# A minibinder against the helical face of an EthD domain

The target was an EthD domain-containing protein from the leotiomyceta fungi, possibly a single domain of a longer chain. Its site was a mostly helical surface, with a hydrophobic centre and a rim of charged and polar residues.

Target sequence: MENGHQAKQPMLCLTICAYRKGGMDEEAYRSYMTKVHAPLVQGLMVKHGIDKFSMTHNPLSTRSLMGRIFDPQFSNMADYDCIVQVQFRNIEQFVALKEDPLYKQAVFADHNKFADTNRSKMTIGWVQDFLRDGALV

Starting binder, 66 residues: SSEDEEKFKKLLKELKEVVKIVKKRGKSKEQVKKIVKAFMFILMEKFPDISDEYFEEKKEEFMKML

Folding the sequences together gives this model.
């Protein structure tokens, strides 16, 4: 099988570093994100050819794990509630997703249910994998 | 309103296409069911003038596609 000698376009990754809406319980936020919001967007993402969609939730219980790897180089912790990452090959895929009638009518306003969008930070960048499922790539 | 009903029907048509595509991609019936339920939950809130009976009828039509 080909192993990437024909690397065409690398993937883009949109990363959203998000805070939950003020007053929202941590568990309620995670539950809404996984049981309501993610299903809304993942179907549309499949329709528009999105390659990967994941959420990393940062509850207090996992933040404490940073103490196990602490040193001067691993000492500055952010406090985002969730890191969302979406990978696609072409920005036009994400543009088309946002222009989808279901996105506009169901997904866009749904962010008001759980997100403090005034504090969110976002990046878009190129992805390069070096290890996948424990194997070198 | 009749304007809301027409918009709702168009969105249901769009959702039907999403379901067809997701089913073809080999997703489990349970994953597709979660997607349909999430959309129905949000659309019912957005269109409060749509009768519960009509909404439930359409929800069952989607479940039959699974």
């Amino acid at each position: 099988m080909e192993n990437g000698h024909q690397a065409k376009q690398p993937m883009l990754c949109l990363t959203i570093c998000a805070y939950r809406k003020g007053g929202m319980d941590e568990e309620a936020y995670r539950s809404y994100m996984t049981k309501v919001h993610a299903p809304l967007v993942q179907g549309l993402m499949v329709k528009h050819g999105i390659d990967k969609f994941s959420m990393t939730h940062n509850p207090l219980s996992t933040r404490s794990l940073m103490g196990r790897i602490f040193d001067p180089q691993f000492s500055n912790m952010a406090d985002y509630d969730c890191i969302v990452q979406v990978q696609f090959r072409n920005i036009e895929q994400f543009v088309a997703l946002k222009e989808d009638p279901l996105y506009k009518q169901a997904v866009f306003a749904d962010h008001n249910k759980f997100a403090d969008t005034n504090r969110s930070k976002m990046t878009i960048g190129w992805v390069q994998d070096f290890l996948r499922d424990g194997a070198l790539v | 309103s009749s304007e809301d009903e027409e918009k709702f029907k168009k969105l249901l048509k769009e959702l039907k296409e999403v379901v067809k595509i997701v089913k073809k991609r080999g997703k489990s019936k349970e994953q597709v069911k979660k997607i349909v339920k999430a959309f129905m939950f949000i659309l019912m809130e957005k269109f409060p003038d749509i009768s519960d009976e009509y909404f439930e009828e359409k929800k069952e039509e989607f479940m039959k596609m699974l």

All structures and binding outcomes here were computed, and none was checked by experiment.

In the starting model, the binder's second helix laid Ala38, Phe39 and Ile42 over the patch around target Leu40 and Ala106. Its first helix ran from target Leu102 toward Gly43, Val46 and Lys47. Each trial changed the best binder so far, called the parent sequence.

## The second helix and its surroundings

Trial 1 put serine in place of Lys10 and arginine in place of Lys34, and predicted binding improved. Position 10 had no lasting contact with the target, and either side chain at 34 only grazed target Pro39, so the contacts did not explain the gain. Both changes were kept.

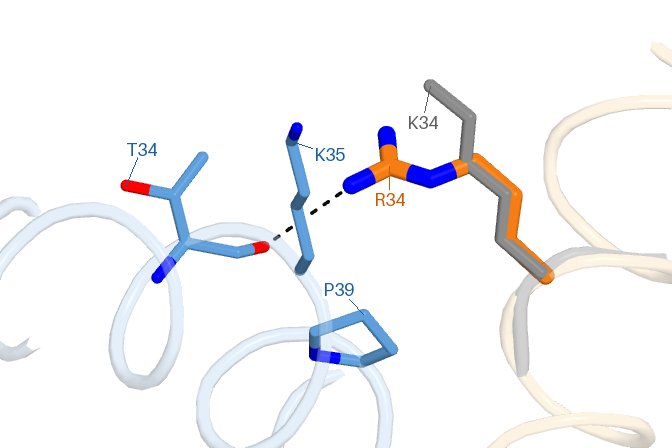
Arginine (orange) in place of Lys34 (gray), with target Thr34, Lys35 and Pro39 in blue. Each close-up shows one of several predicted models, with close polar atoms joined by dashes; the text goes by what most predictions agree on, which may be fewer bonds.

With leucine in place of both Ile35 and Ile42, computed binding fell sharply in trial 2. Ile35 had rested on target Pro39 and Gly43, and Ile42 on target Val36, Leu40 and Ala106. Shape may have mattered, since leucine is similarly hydrophobic but branches differently. The variant could not be placed reliably, however, and was dropped.

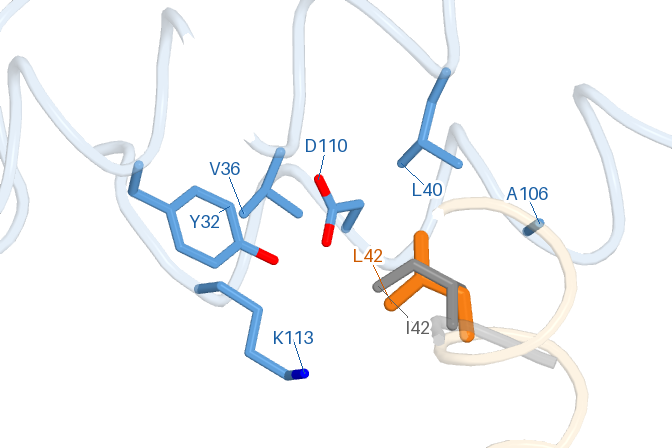
Leucine in place of Ile42, with target Val36, Leu40 and Ala106.

Trial 3 introduced isoleucine in place of Val36, phenylalanine in place of Leu43 and lysine in place of Glu57, giving what was expected to be a stronger binder. Leu43 had only brushed target Ala106, whereas the ring reached target Leu102, from which binder Leu15 eased away. The other two positions made no steady contact, so the ring was a plausible but unisolated cause. All three changes entered the parent sequence.

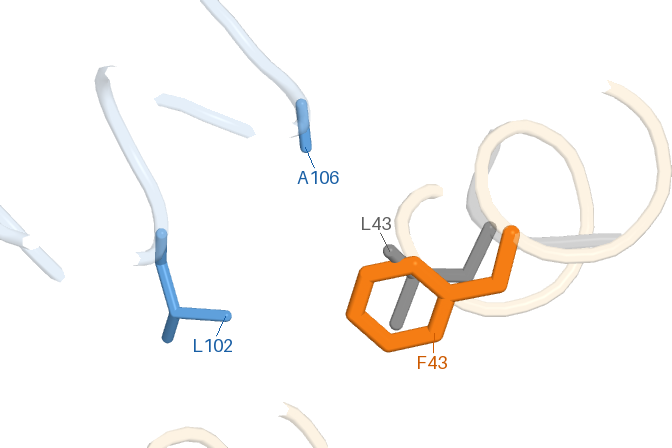
Phenylalanine in place of Leu43, with target Leu102 and Ala106.

## The charged rim and the patch around target Leu40

In trial 4, isoleucine in place of Glu14 and glutamine in place of both Val18 and Glu45 greatly reduced predicted binding. The glutamates had formed salt bridges with target Lys47 and Lys113, respectively, and Val18 had covered target Gly43. No dependable arrangement emerged, so lost charge pairing and a polar group in a nonpolar contact remained only suspects. The parent sequence stood.

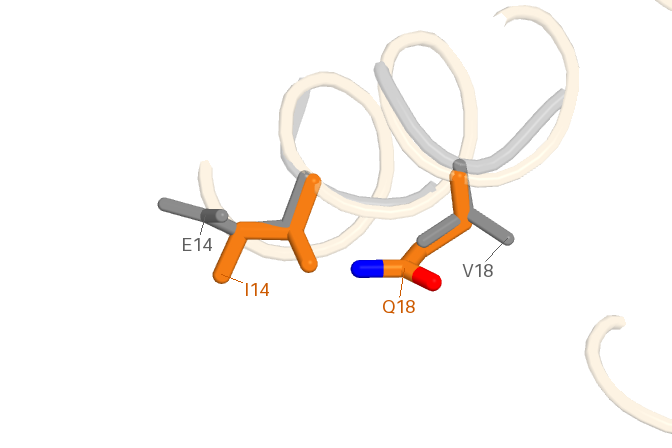
Glutamine in place of Val18 and isoleucine in place of Glu14, with the old binder overlaid on the new pose and no target residue near enough to draw.

Trial 5 combined phenylalanine in place of Arg34, valine in place of Ala38 and aspartate in place of Phe41. Computed binding went far down, and the set was discarded. Arg34 had skimmed target Pro39, Ala38 had sat against target Leu40, and Phe41 against target Val36. Crowding at 38 or charge at 41 could have been responsible, but the modelled complex was too uncertain to say.

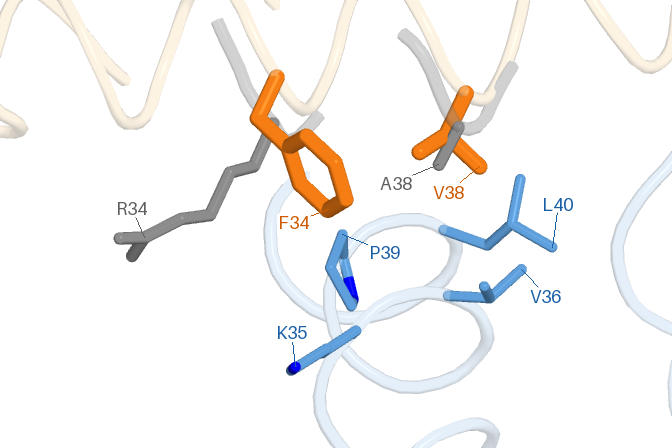
Valine in place of Ala38 and phenylalanine in place of Arg34, with target Lys35, Val36, Pro39 and Leu40.

Tyrosine in place of Ile21, lysine in place of Ala38 and leucine in place of Ile42 gave a much weaker predicted binder in trial 6. The tyrosine touched target Val46 as well as Lys47, and the lysine spread from target Leu40 onto Val36 and Pro39. Leu42 retained target Leu40 but lost Ala106. A charge on hydrophobic surface may have outweighed the added contact, and nothing was kept.

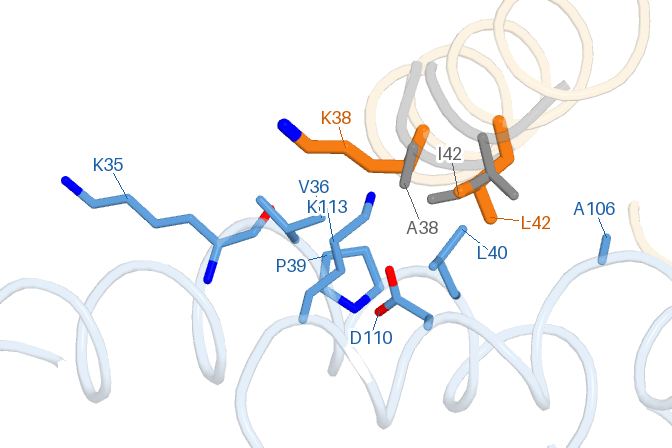
Leucine in place of Ile42 and lysine in place of Ala38, with target Val36, Pro39, Leu40 and Ala106.

Trial 7 put tryptophan in place of both Arg34 and Phe39, and predicted binding was greatly reduced. Position 34 still hardly met target Pro39. Trp39 preserved the contacts with target Leu40, Leu44, Leu102 and Ala106, reached Val107 and hydrogen-bonded to the Leu40 backbone. However, binder Ile42 lost target Ala106, and binder Lys46 lost its hydrogen bond to target Gln105. Perhaps the larger ring displaced that end of the helix. The pair was dropped.

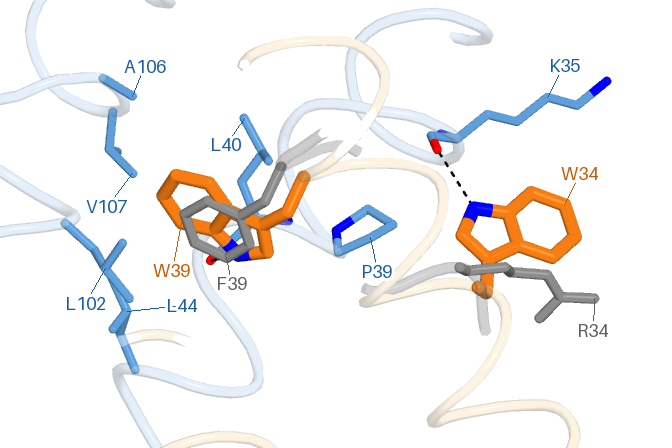
Tryptophan in place of Phe39 and Arg34, with target Pro39, Leu40, Leu44, Leu102, Ala106 and Val107.

## Along target Pro101 to Ala106

In trial 8, valine in place of Ile42, isoleucine in place of Lys46 and asparagine in place of Glu60 left predicted binding essentially unchanged. Val42 still met target Leu40 and Ala106, while position 46 traded its hydrogen bond to target Gln105 for nonpolar contact with Ala106. Binder Ala38 picked up target Val36, and position 60 stayed clear of the interface. The parent sequence was retained.

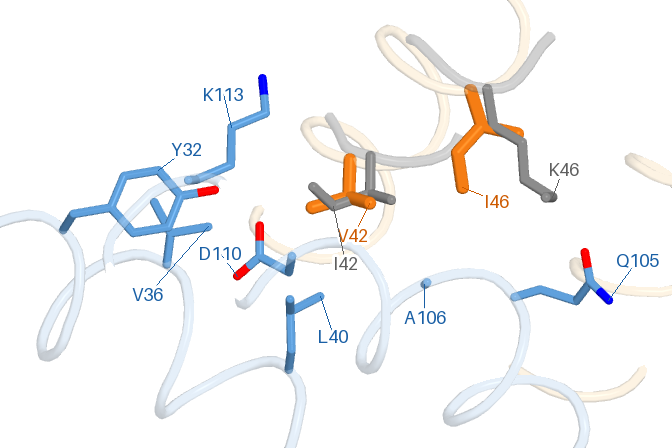
Valine in place of Ile42 and isoleucine in place of Lys46, with target Val36, Leu40, Gln105 and Ala106.

Trial 9 brought tryptophan in place of Glu14, arginine in place of Ala38 and tyrosine in place of Glu45, and computed binding dropped steeply. The changes removed both salt-bridging glutamates and put a long, charged side chain where alanine had met target Leu40. Without a trustworthy binding mode, their effects could not be separated, and none was adopted.

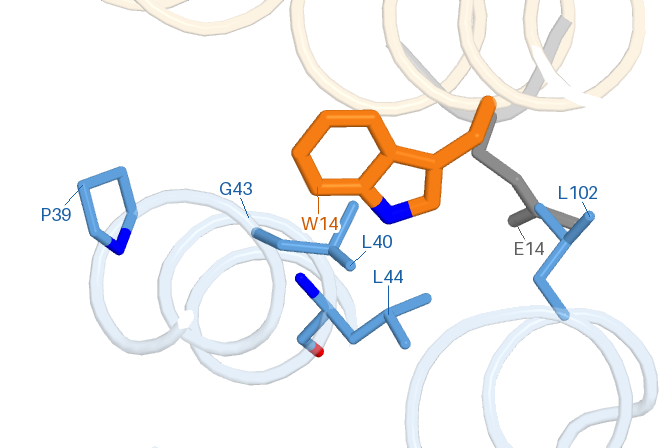
Tryptophan in place of Glu14, with the old binder overlaid on the new pose beside target Pro39, Leu40, Gly43, Leu44 and Leu102.

With methionine in place of Leu11 and tryptophan in place of Arg25, the trial 10 design was expected to be a weaker binder and was set aside. Met11 added target Pro101 to the existing Leu102 and Gln105 contacts, and Trp25 lay on target Val46 as arginine had. These contacts offered no clear reason for the loss.

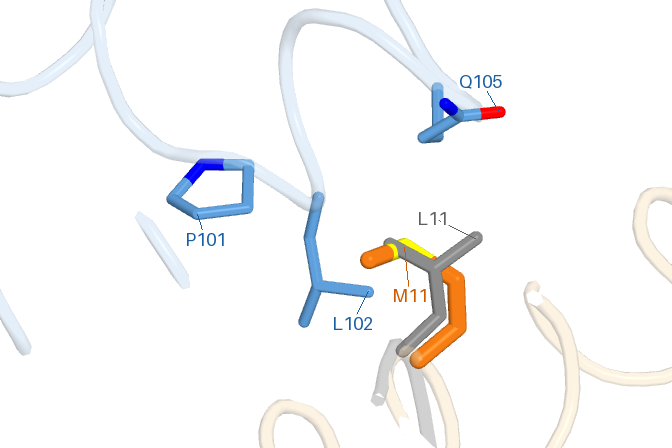
Methionine in place of Leu11, with target Pro101, Leu102 and Gln105.

## Binder position 39 and the first helix

Trial 11 put lysine in place of Leu15, glutamate in place of Ala38 and tyrosine in place of Phe39. Predicted binding was greatly reduced, and the parent sequence stayed. Leu15 had lain at the edge of target Leu102, Ala38 on target Leu40 and Phe39 among the target's central leucines. New charges probably suited these surroundings poorly, though the variant had no reliable placement to inspect.

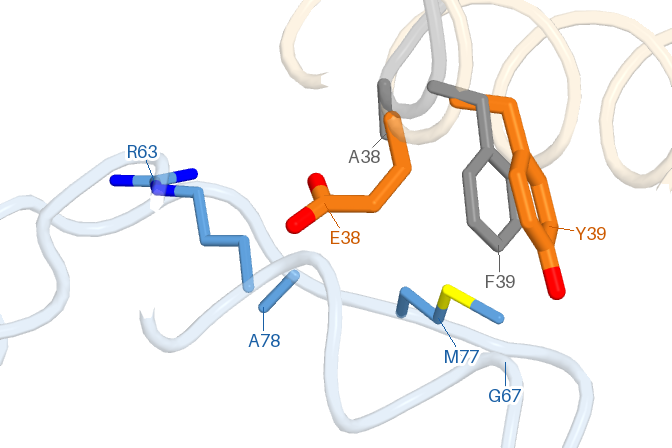
Tyrosine in place of Phe39 and glutamate in place of Ala38, with the old binder overlaid on the new pose near target Arg63, Gly67, Met77 and Ala78.

Trial 12 put leucine in place of both Phe8 and Val22, and tyrosine in place of Phe39. Computed binding went up, and this became the parent sequence. Tyr39 hydrogen-bonded to the backbone of target Leu40 and stayed against Leu40, Leu102 and Ala106, giving up Leu44. Leu22 covered target Gly43 and Val46 as valine had, and position 8 remained out of contact. Binder Lys27 gained target Val46, while binder Phe43 lost target Leu102.

Tyrosine may have supplied the hydrogen bond without tryptophan's bulk, although no variant isolated it. Its presence here suggested that the charges had been the trouble in trial 11.

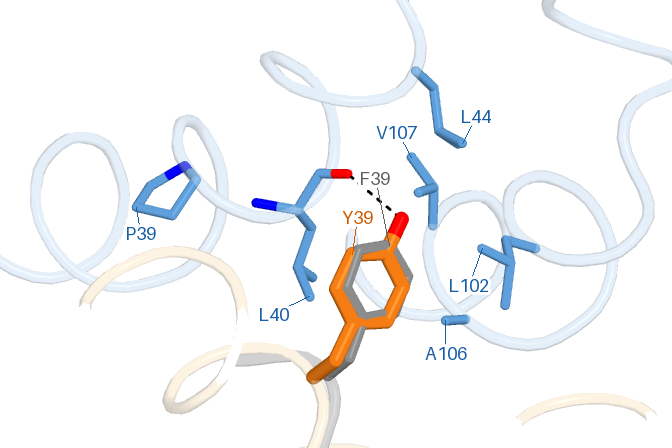
Tyrosine in place of Phe39, with target Leu40, Leu44, Leu102 and Ala106.

Glutamate in place of Lys13 and lysine in place of Arg25 made little difference to predicted binding in trial 13, and neither was kept. Position 13 did not engage the target. Lys25 stayed against target Val46 but lacked arginine's hydrogen bond to its backbone, suggesting that this bond contributed little.

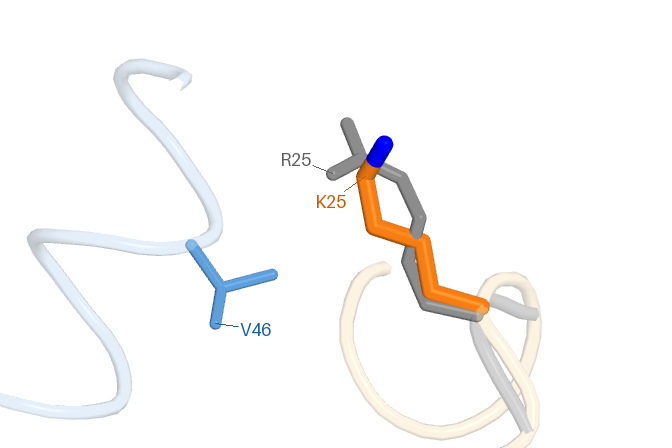
Lysine in place of Arg25, with target Val46.

## Binder position 42 and the edge at target Gln105

In trial 14, alanine in place of Leu11, tyrosine in place of Phe41 and methionine in place of Ile42 sent computed binding far down. Tyr41 still touched target Val36, and Met42 target Leu40 and Ala106. Ala11, however, scarcely reached target Leu102 and Gln105, and binder Lys46 also lost its hold on Gln105. Uncovering that edge was one plausible cause. The changes were discarded.

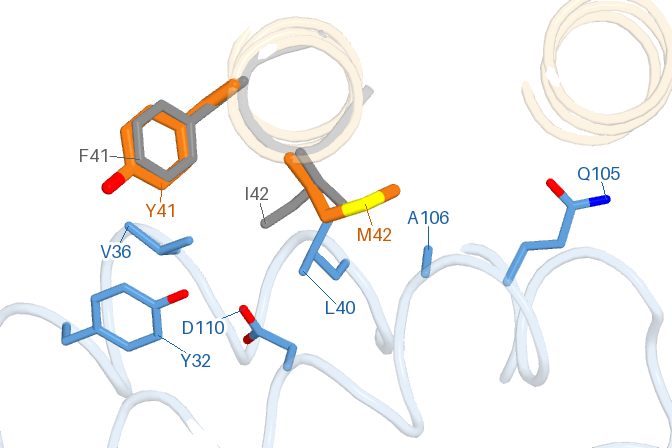
Methionine in place of Ile42 and tyrosine in place of Phe41, with target Val36, Leu40, Gln105 and Ala106.

Trial 15 used arginine in place of both Lys20 and Lys24, with isoleucine in place of Lys46, and predicted binding held about level. Positions 20 and 24 made no steady contact. Ile46 again exchanged target Gln105 for Ala106, perhaps an even trade, and binder Phe43 regained target Leu102. The parent sequence stood.

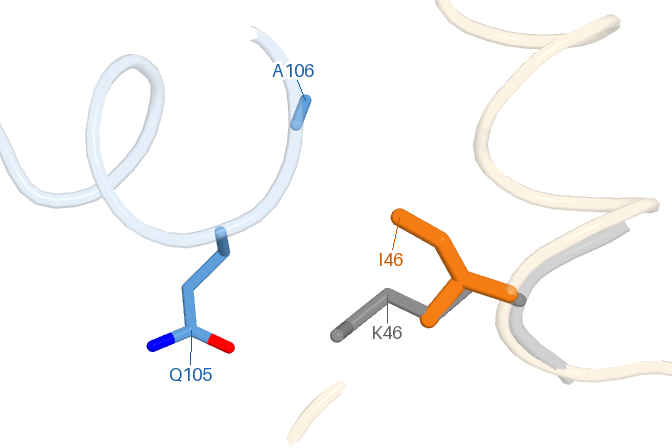
Isoleucine in place of Lys46, with target Gln105 and Ala106.

Threonine in place of Ile42 and lysine in place of Met44 left computed binding much the same in trial 16 and were not carried forward. Position 44 lay outside the interface. Thr42 maintained contact with target Leu40 and Ala106 despite its hydroxyl, possibly because it branches at the beta carbon as isoleucine does.

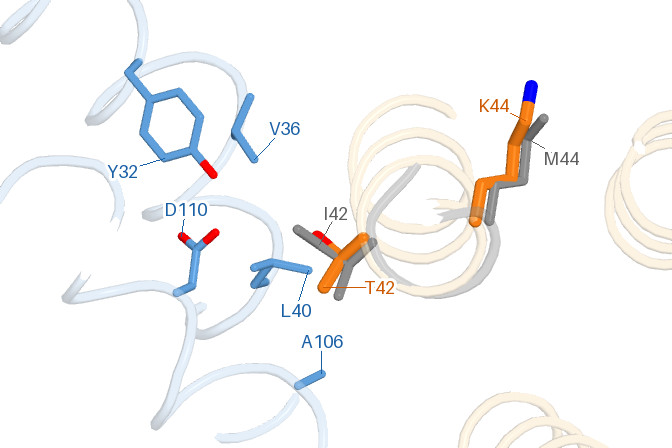
Threonine in place of Ile42 and lysine in place of Met44, with target Val36, Leu40 and Ala106.

In trial 17, with aspartate in place of Glu14, isoleucine in place of Val32 and valine in place of Ile42, predicted binding was about unchanged. Glu14 had by then lost its salt bridge. The shorter aspartate kept target Leu102 and withdrew from both Pro101 and the like-charged Asp100, effects that may have cancelled. Val42 preserved the isoleucine's contacts, and position 32 had no steady ones. None was adopted.

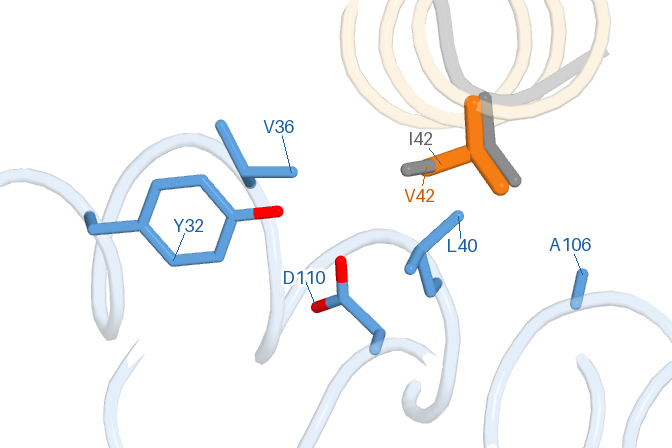
Valine in place of Ile42, with target Tyr32, Val36, Leu40, Ala106 and Asp110.

## The interface as a whole

The best design came from trial 12 and included the changes from trials 1 and 3. It was expected to be a far stronger binder than the start, and its interface was modelled with confidence.

Final sequence: SSEDEEKLKSLLKELKEVVKILKKRGKSKEQVKRIIKAYMFIFMEKFPDISDEYFEKKKEEFMKML

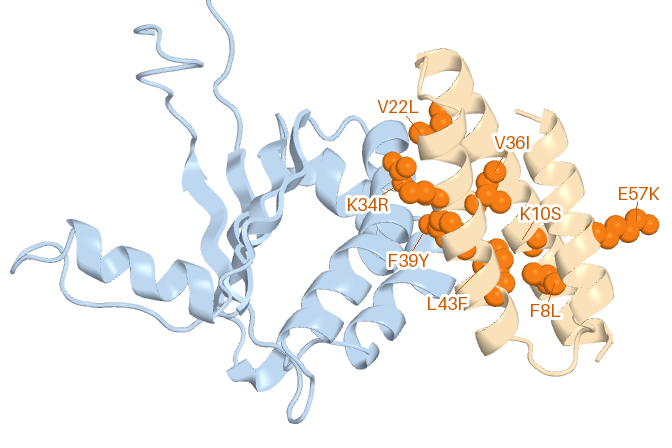
The final complex, with the target pale blue, the binder pale orange and side chains that differ from the start as orange spheres.

The predictions favored a close fit around target Leu40 and Ala106. On the binder, that meant alanine at 38, phenylalanine or the best design's hydrogen-bonding tyrosine at 39, and a beta-branched residue at 42. Hydrophobic side chains at 11, 18, 21, 22, 35 and 41 surrounded this centre. At the rim, the favored designs kept an acidic residue at 14 and Glu45 opposite target Lys113, while allowing arginine or lysine at 25 and lysine or isoleucine at 46.

The predictions disfavored designs with larger or charged residues at 38, tryptophan at 39, leucine or methionine at 42, alanine at 11, or both rim acids removed. Each of these came with other changes, so the caution was best supported at position 38, where every replacement accompanied a large fall in computed binding.